Designing a minibinder against an XRE family transcriptional regulator

A tyrosine projecting from a helix, with a histidine and two arginines nearby, marked the binding site on the target, an XRE family transcriptional regulator from Acidaminococcaceae. Every structure and binding effect described here was predicted by computation, and none was measured.

Target sequence: MGKDTDELFSELTKAKTDKELKTFYERNEEELQHPDAVACLEQLFAKHKLKKADVILNTGLERTFAYHLLAGRKTFTRDKLLIFAIAAHLTIDETQTLLKYAGEGKLYARDARDGMVIHALNHKLDIWKTNELLREMDLPEFVLAG

Starting binder, 70 residues: SNDDTFDPGNMTQDDADFMLEQFREAIAEADSKEEIRKVFKLFEPNLLPPGGPDGPAYKELYRIFMEALQ

Computed backbone of the complex, before any changes:
Amino acid sequence: MGKDTDELFSELTKAKTDKELKTFYERNEEELQHPDAVACLEQLFAKHKLKKADVILNTGLERTFAYHLLAGRKTFTRDKLLIFAIAAHLTIDETQTLLKYAGEGKLYARDARDGMVIHALNHKLDIWKTNELLREMDLPEFVLAG
Amino acid sequence: SNDDTFDPGNMTQDDADFMLEQFREAIAEADSKEEIRKVFKLFEPNLLPPGGPDGPAYKELYRIFMEALQ
């Protein structure tokens, strides 16, 4: 049972002194840990009982690179996050959370390319079908070589 | 030969050790011999170029694979 961001923001802004500020961070140490993209994906894989090997096969990415991404040894770009979201058949809400935790822009329905991703997630399309749709719409495809 | 070329994965000894550990984890999670074969095929290309079939990384990959199939 953790505090949400609005609660943390409210508590932080109420601190009037350096001592109160330090106490805030001591009290909320666990809630103030930033989940990153790797931690978020690990939790989602566990939630859906997904195996890393199966998801990586569904990304079409080079295997060493994909395993390095999931180990936090390489940094996810926004497109690599979306490739993993599609490969794991994440919900739209789960994908928005993943993007947020990675510090990336959320899926935006007025962006045509993001609209194709929303469609792919909603209908559980694989990455190759998603790229086919992007190509048909004359939109940039996901680059799977690395 | 492939031993001297830049691999897109840029496989170092640390990368090979890391990939072997990932392979062990994936094999431990596998629920069938068919899944074990699928996992082996996923990892085999990443570990073959460093020394080919006589290299230590490939030999260890193959040893783990064969043990799991028993």

In the starting model, binder residues Phe18, Met19 and Gln22 of helix 1, with Leu42 and Phe43 of helix 2, surrounded that tyrosine, Tyr67. Acidic binder side chains paired with target Arg73 and Lys51. Each round made replacements in the current lead, the best binder up to that point.

1. Phe18Leu + Lys41Tyr changed both helices. Phe18 had rested against target Tyr67, His68, Ala71 and Arg73, whereas Lys41 only grazed target Arg63. The variant was predicted to bind far worse than the start and was dropped. It could not be placed reliably on the target, so no new contacts explained the result.

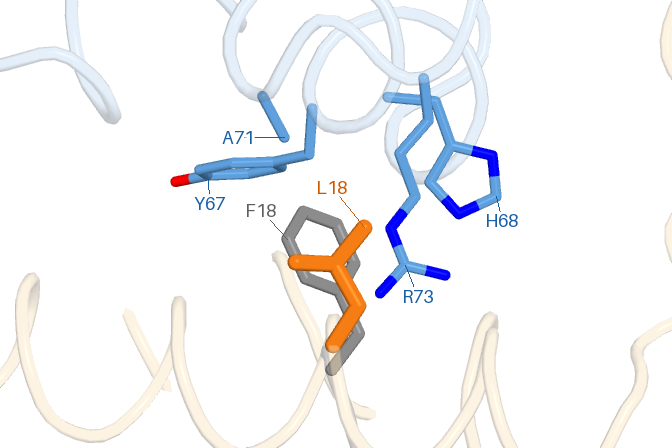
Phe18Leu, with the old side chain in gray, the new one in orange, and target Tyr67, His68, Ala71 and Arg73 in blue. In every panel, a dashed line is a polar contact in that particular model; only those that persist from model to model count as bonds in the text.

2. Phe18Leu + Val39Ser paired the same helix 1 replacement with one in helix 2, where Val39 brushed target Ala53. Predicted affinity fell, and the start remained the current lead. Leu18 no longer reached target Ala71, Ser39 made no lasting contact, and binder Asp14 lost its salt bridge to Arg73, although new polar contacts formed with target Lys52. Leucine may have covered this patch less fully than a ring, but the serine could also have contributed.

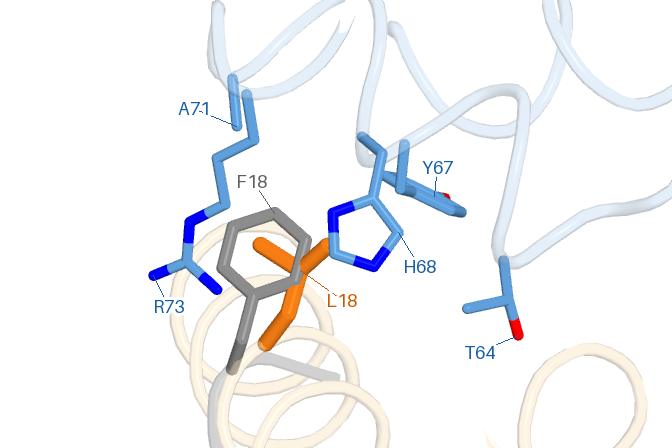
Phe18Leu beside target Thr64, Tyr67, His68, Ala71 and Arg73.

3. Leu42Phe + Pro49Leu altered helix 2. Leu42 had lain against target Ala53, Leu57, Arg63 and Tyr67, with a backbone hydrogen bond to Arg63; Pro49 had no regular target partner. This design scored above the start and became the current lead. Phe42 kept those contacts and added target Ile56, while binder Asp4 and Pro8 engaged target Thr77 and Glu62, respectively. The larger ring plausibly filled the hydrophobic patch better, though Leu49, still off the interface, may have acted through the fold.

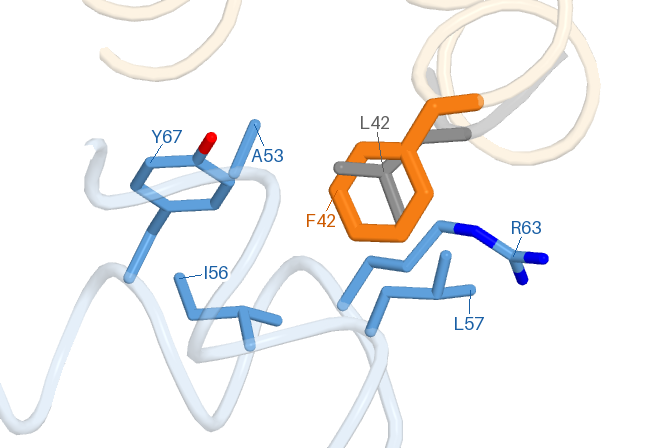
Leu42Phe among target Ala53, Ile56, Leu57, Arg63 and Tyr67.

4. Pro8Phe + Phe18Leu + Phe42Leu replaced the loop proline touching target Glu62 and two rings bordering target Tyr67. Together they were predicted to weaken binding greatly, and none was kept. No dependable bound arrangement emerged. Shrinking both aromatic residues may have removed too much packing, and losing proline may have loosened the loop.

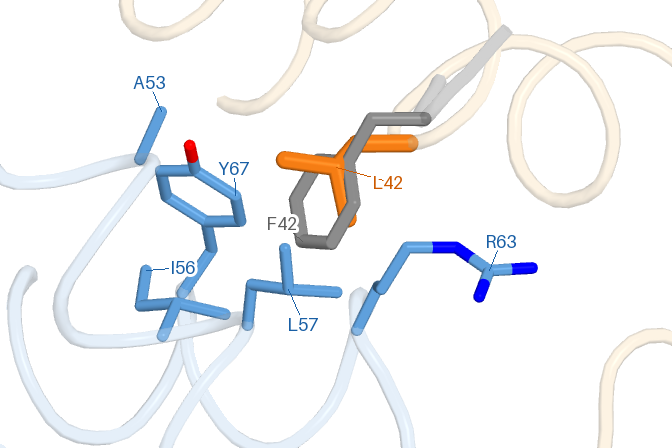
Phe42Leu with target Ala53, Ile56, Leu57, Arg63 and Tyr67.

5. Asp15Asn + Glu29Asp modified helix 1, where Asp15 hydrogen-bonded to target His68 and Glu29 made a backbone hydrogen bond to target Lys51. The variant scored far below the current lead. Both bonds survived and helix 2 even gained contacts, so the contacts did not explain the loss. One possibility was that the charge of Asp15 mattered near target Arg73.

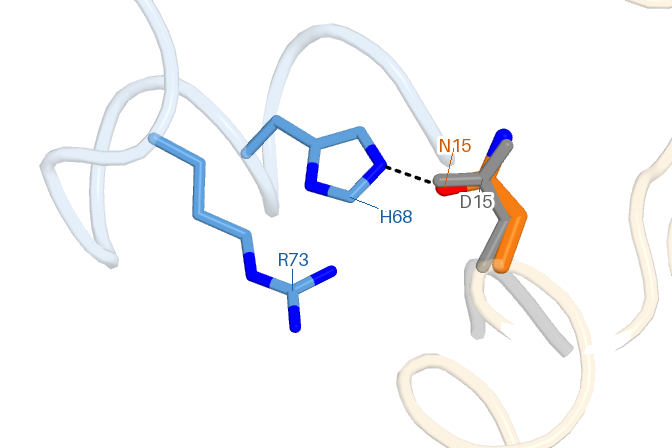
Asp15Asn near target His68 and Arg73.

6. Asp31Ala + Glu35Gln neutralized a loop residue and a helix 2 residue, each salt-bridged to target Lys51. The design was predicted to bind worse and was set aside. Ala31 had no persistent partner and Gln35 only skimmed the lysine, suggesting that negative charge was useful here, although the two acids were not tested separately.

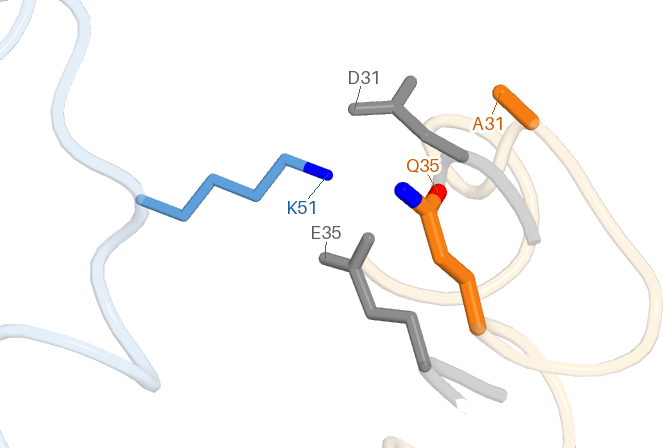
Asp31Ala + Glu35Gln around target Lys51.

7. Asp14Tyr + Glu29Ser replaced the helix 1 acid paired with target Arg73 and the residue whose backbone bonded to target Lys51. Predicted affinity fell, leaving the current lead in place. Tyr14 lay against Arg73 and hydrogen-bonded to it, Ser29 retained the backbone bond, and binder Asp4 lost its bond to target Thr77. A neutral ring was perhaps an incomplete substitute for a charge pair.

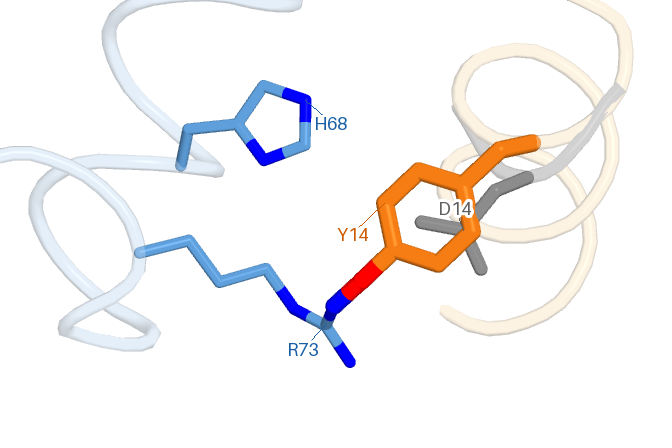
Asp14Tyr beside target His68 and Arg73.

8. Asp14Glu + Gln22Leu lengthened the acid facing target Arg73 and made the helix 1 glutamine against target Tyr67 nonpolar. The pair scored far below the current lead and yielded no trustworthy model of the complex. Glutamate may have fitted the salt bridge poorly, or leucine may have been ill suited to the nearby charge of target Lys52.

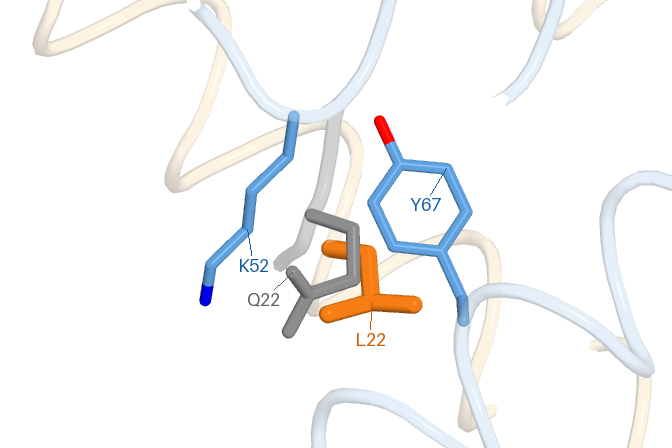
Gln22Leu with target Lys52 and Tyr67.

9. Phe42Tyr + Phe43Ala changed adjacent helix 2 rings. Both had touched target Tyr67, and Phe42 also met Ala53, Ile56, Leu57 and Arg63. Predicted affinity fell sharply, and both phenylalanines stayed. Tyr42 held only Leu57 and Arg63, and Ala43 no longer reached Tyr67. A hydroxyl probably suited the nonpolar patch poorly, while alanine likely left a gap.

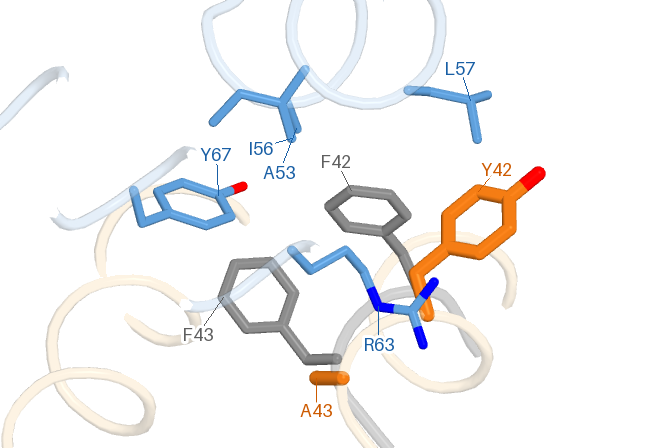
Phe42Tyr + Phe43Ala facing target Ala53, Ile56, Leu57, Arg63 and Tyr67.

10. Phe6Lys + Glu29Arg introduced two positive side chains. Phe6, in the N-terminal loop, had nestled against target Thr64, Phe65 and His68, and Glu29 adjoined target Lys51. The variant was predicted to bind far worse and was discarded. Its position on the target was uncertain. Lost aromatic packing and repulsion from this lysine- and arginine-rich surface were both plausible causes.

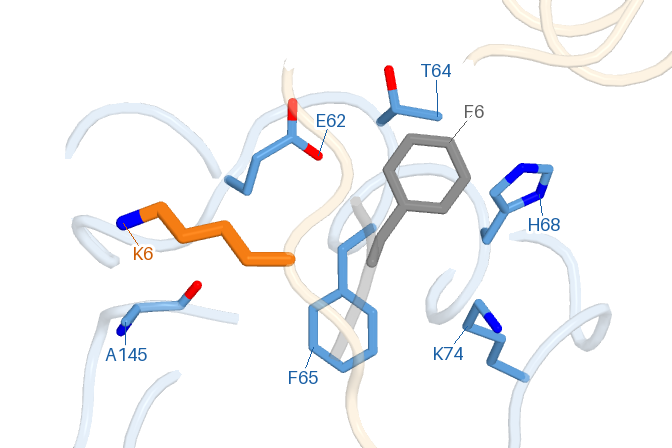
Phe6Lys, overlaid on the earlier design's pose, with target Glu62, Thr64, Phe65, His68 and Lys74.

11. Asp14Asn + Gln22Glu + Glu35Lys altered the helical residues contacting target Arg73, Tyr67 and Lys51, respectively. The result scored far below the current lead. Glu22 stayed on Tyr67 and gained a salt bridge to target Lys52, but Asn14 and Lys35 disengaged, and binder Asp31 lost its bridge to Lys51. The new charge pair apparently could not offset those that were broken.

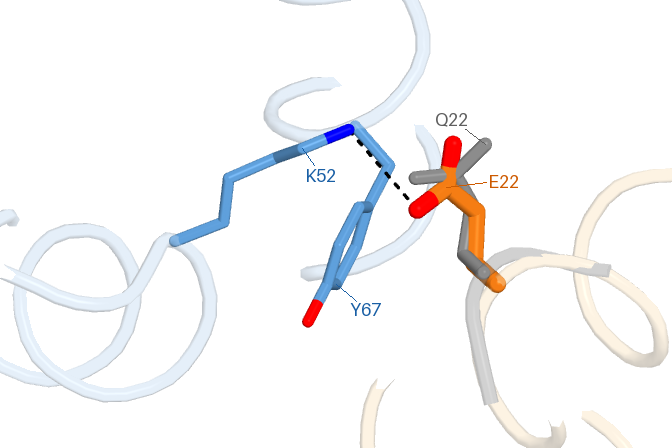
Gln22Glu near target Lys52 and Tyr67.

12. Glu29Pro + Phe42Tyr + Phe43Leu changed the helix 1 residue bonded to target Lys51 and the helix 2 rings covering target Leu57 and Tyr67. The combination was predicted to weaken binding severely and was not retained. No reliable complex was obtained. Proline may have distorted its helix, compounding any loss of packing at positions 42 and 43.

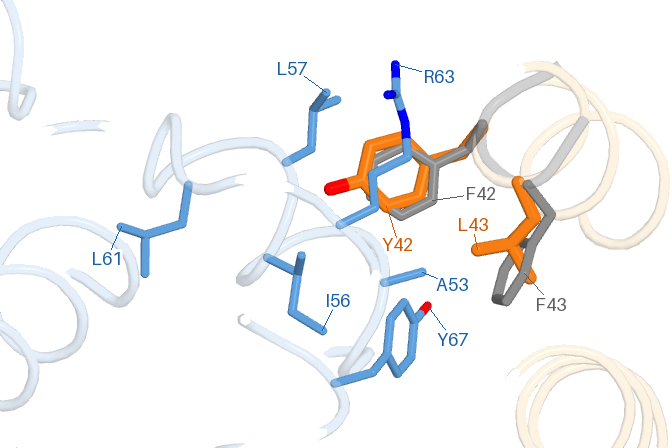
Phe42Tyr + Phe43Leu with target Ala53, Ile56, Leu57, Leu61, Arg63 and Tyr67.

13. Asp3Asn + Thr5Ser modified the N-terminal loop. Asp3 had made only glancing contact with target Phe65, Lys74 and Thr75, and Thr5 leaned on target Gly146. Predicted affinity rose, and the variant became the current lead. Asn3 settled against Thr75 and hydrogen-bonded to its backbone, while binder Ser5 and Asn2 formed backbone hydrogen bonds to Lys74. Closer attachment of the loop probably outweighed the loss of the bond from binder Asp4 to target Thr77, though neither replacement could be credited alone.

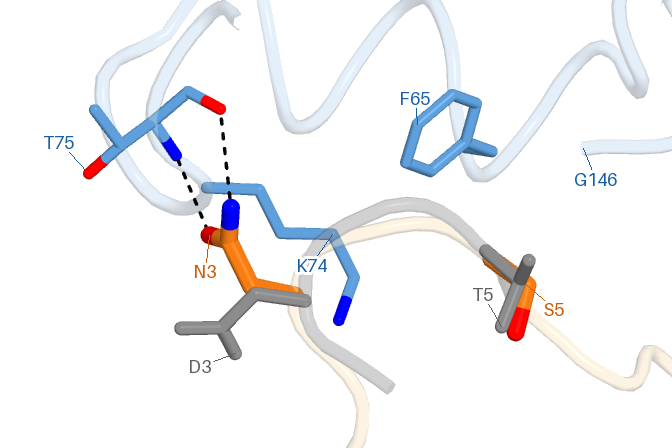
Asp3Asn + Thr5Ser alongside target Phe65, Lys74, Thr75 and Gly146.

14. Asn2Lys + Glu29Ser replaced a loop residue and a helix 1 residue that made backbone hydrogen bonds to target Lys74 and Lys51, respectively. The design scored below the current lead. Both bonds persisted, but packing was lost between binder Asn3 and target Thr75 and between binder Asn46 and target Arg63. A shift toward positive charge beside two lysines may have been unfavorable.

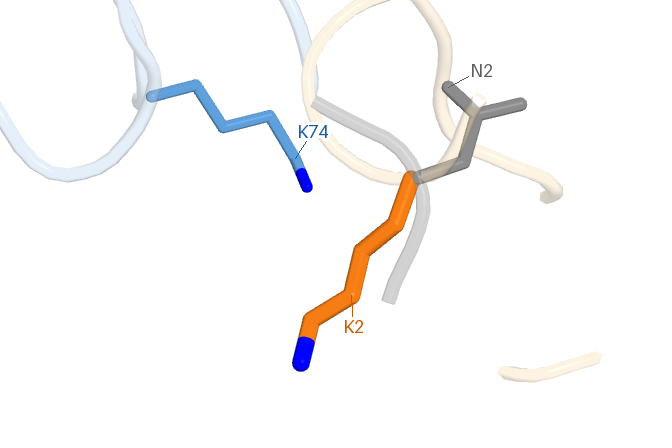
Asn2Lys next to target Lys74.

15. Val39Ile + Leu47Phe + Pro50Phe enlarged three helix 2 residues, none in sustained contact with the target. This variant was predicted to bind better and took over as the current lead. The new side chains also stayed off the target, so direct contacts did not explain the gain. Binder Pro45 now packed against target Arg63 and Asn46 hydrogen-bonded to it, while binder Phe42 lost contact with Tyr67. Repacking within the binder may have adjusted how the helix met the site.

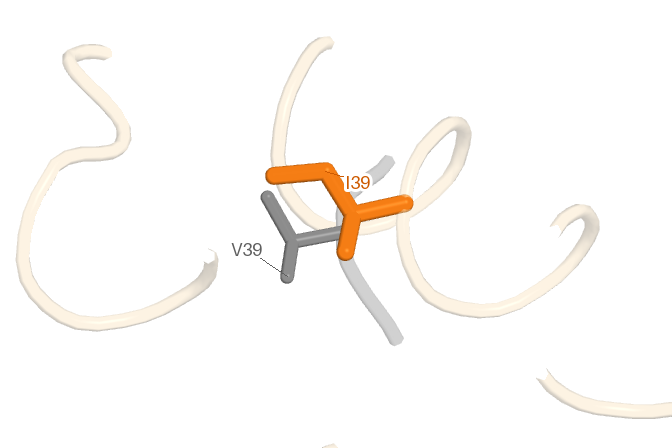
Val39Ile, with no target residue near enough to be drawn.

16. Asp4Ile + Phe43Trp replaced a loop acid salt-bridged to target Lys80 and the helix 2 ring against target Tyr67. Predicted affinity fell steeply, and the current lead stood. Trp43 reached both Tyr67 and Arg63, but Ile4 found no stable partner, and binder Asn2 and Asn3 lost their hold on target Lys74 and Thr75. Release of the loop was a likely cause, although the bulk of tryptophan could not be excluded.

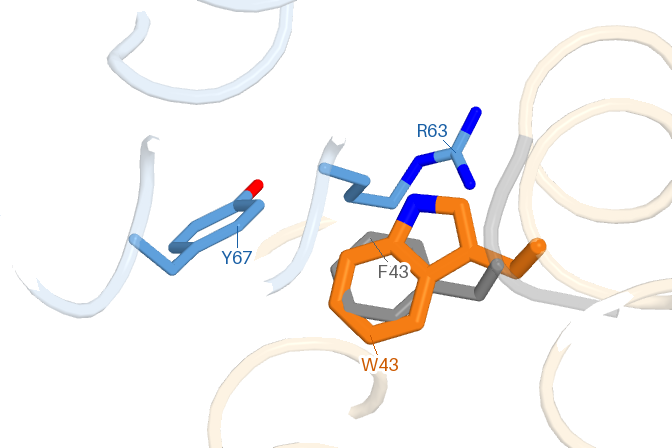
Phe43Trp with target Arg63 and Tyr67.

17. Ser5Glu + Pro8Glu put acids into the loop, where Ser5 had bonded through its backbone to target Lys74 and Pro8 touched target Glu62. The variant scored far below the current lead. Glu5 made no consistent contact, Glu8 scarcely reached Glu62, and binder Asn2 and Asn3 lost their hydrogen bonds. Repulsion from Glu62 or added flexibility may have displaced the loop.

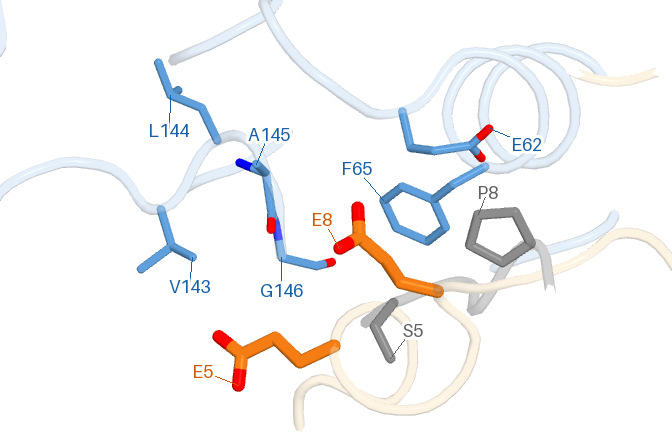
Ser5Glu + Pro8Glu near target Glu62, Phe65 and Val143 through Gly146.

18. Asp4Leu + Phe18Ser removed the loop acid paired with target Lys80 and the helix 1 ring spanning target Tyr67, His68, Ala71 and Arg73. The design was predicted to bind far worse and was rejected. No credible placement was found, possibly because a salt bridge and a broad packing surface were given up together.

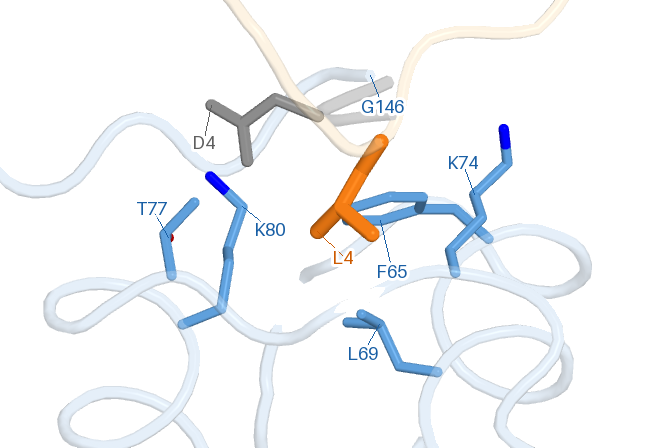
Asp4Leu, overlaid on the earlier design's pose, with target Phe65, Leu69, Lys74, Thr77 and Lys80.

The best design came from round 15 and carried Asp3Asn + Thr5Ser + Val39Ile + Leu42Phe + Leu47Phe + Pro49Leu + Pro50Phe. It was predicted to bind far better than the start, and its interface was modelled with confidence.

Final sequence: SNNDSFDPGNMTQDDADFMLEQFREAIAEADSKEEIRKIFKFFEPNFLLFGGPDGPAYKELYRIFMEALQ

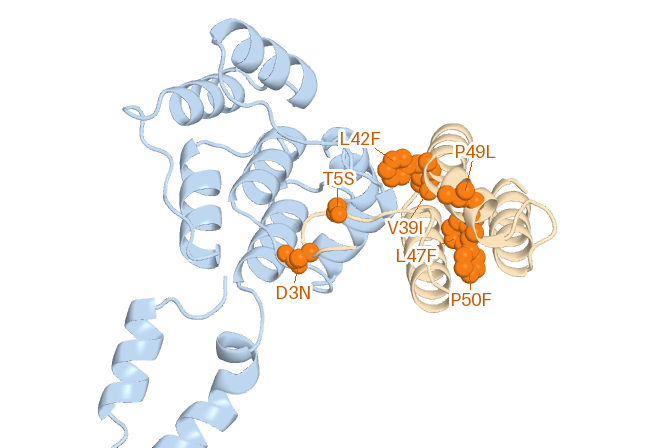
The whole final complex, with the target in pale blue, the binder in pale orange and side chains that differ from the start as orange spheres.

Overall, the predictions favored an aromatic center. Binder Phe18 and Phe43, supported by Met19 and Gln22, enclosed target Tyr67; Phe42 covered target Ile56, Leu57 and Arg63; and Phe6 lay against target Phe65 and His68. Around this center they favored acids, with binder Asp4 facing target Lys80, Asp14 facing Arg73, Asp15 facing His68, and Asp31 and Glu35 facing Lys51. Small, neutral polar residues at binder positions 2, 3 and 5 suited the target loop at Lys74 and Thr75, while binder Asn46 hydrogen-bonded to target Glu62, Arg63 and Thr64. Larger hydrophobic residues at noncontacting positions of helix 2 were favored as a group.

The predictions disfavored designs that shrank the interface phenylalanines or made them polar, neutralized the paired acids, added positive charge near target lysines, or placed glutamates at binder positions 5 and 8. Because every round combined replacements, these preferences for individual positions remained inferences.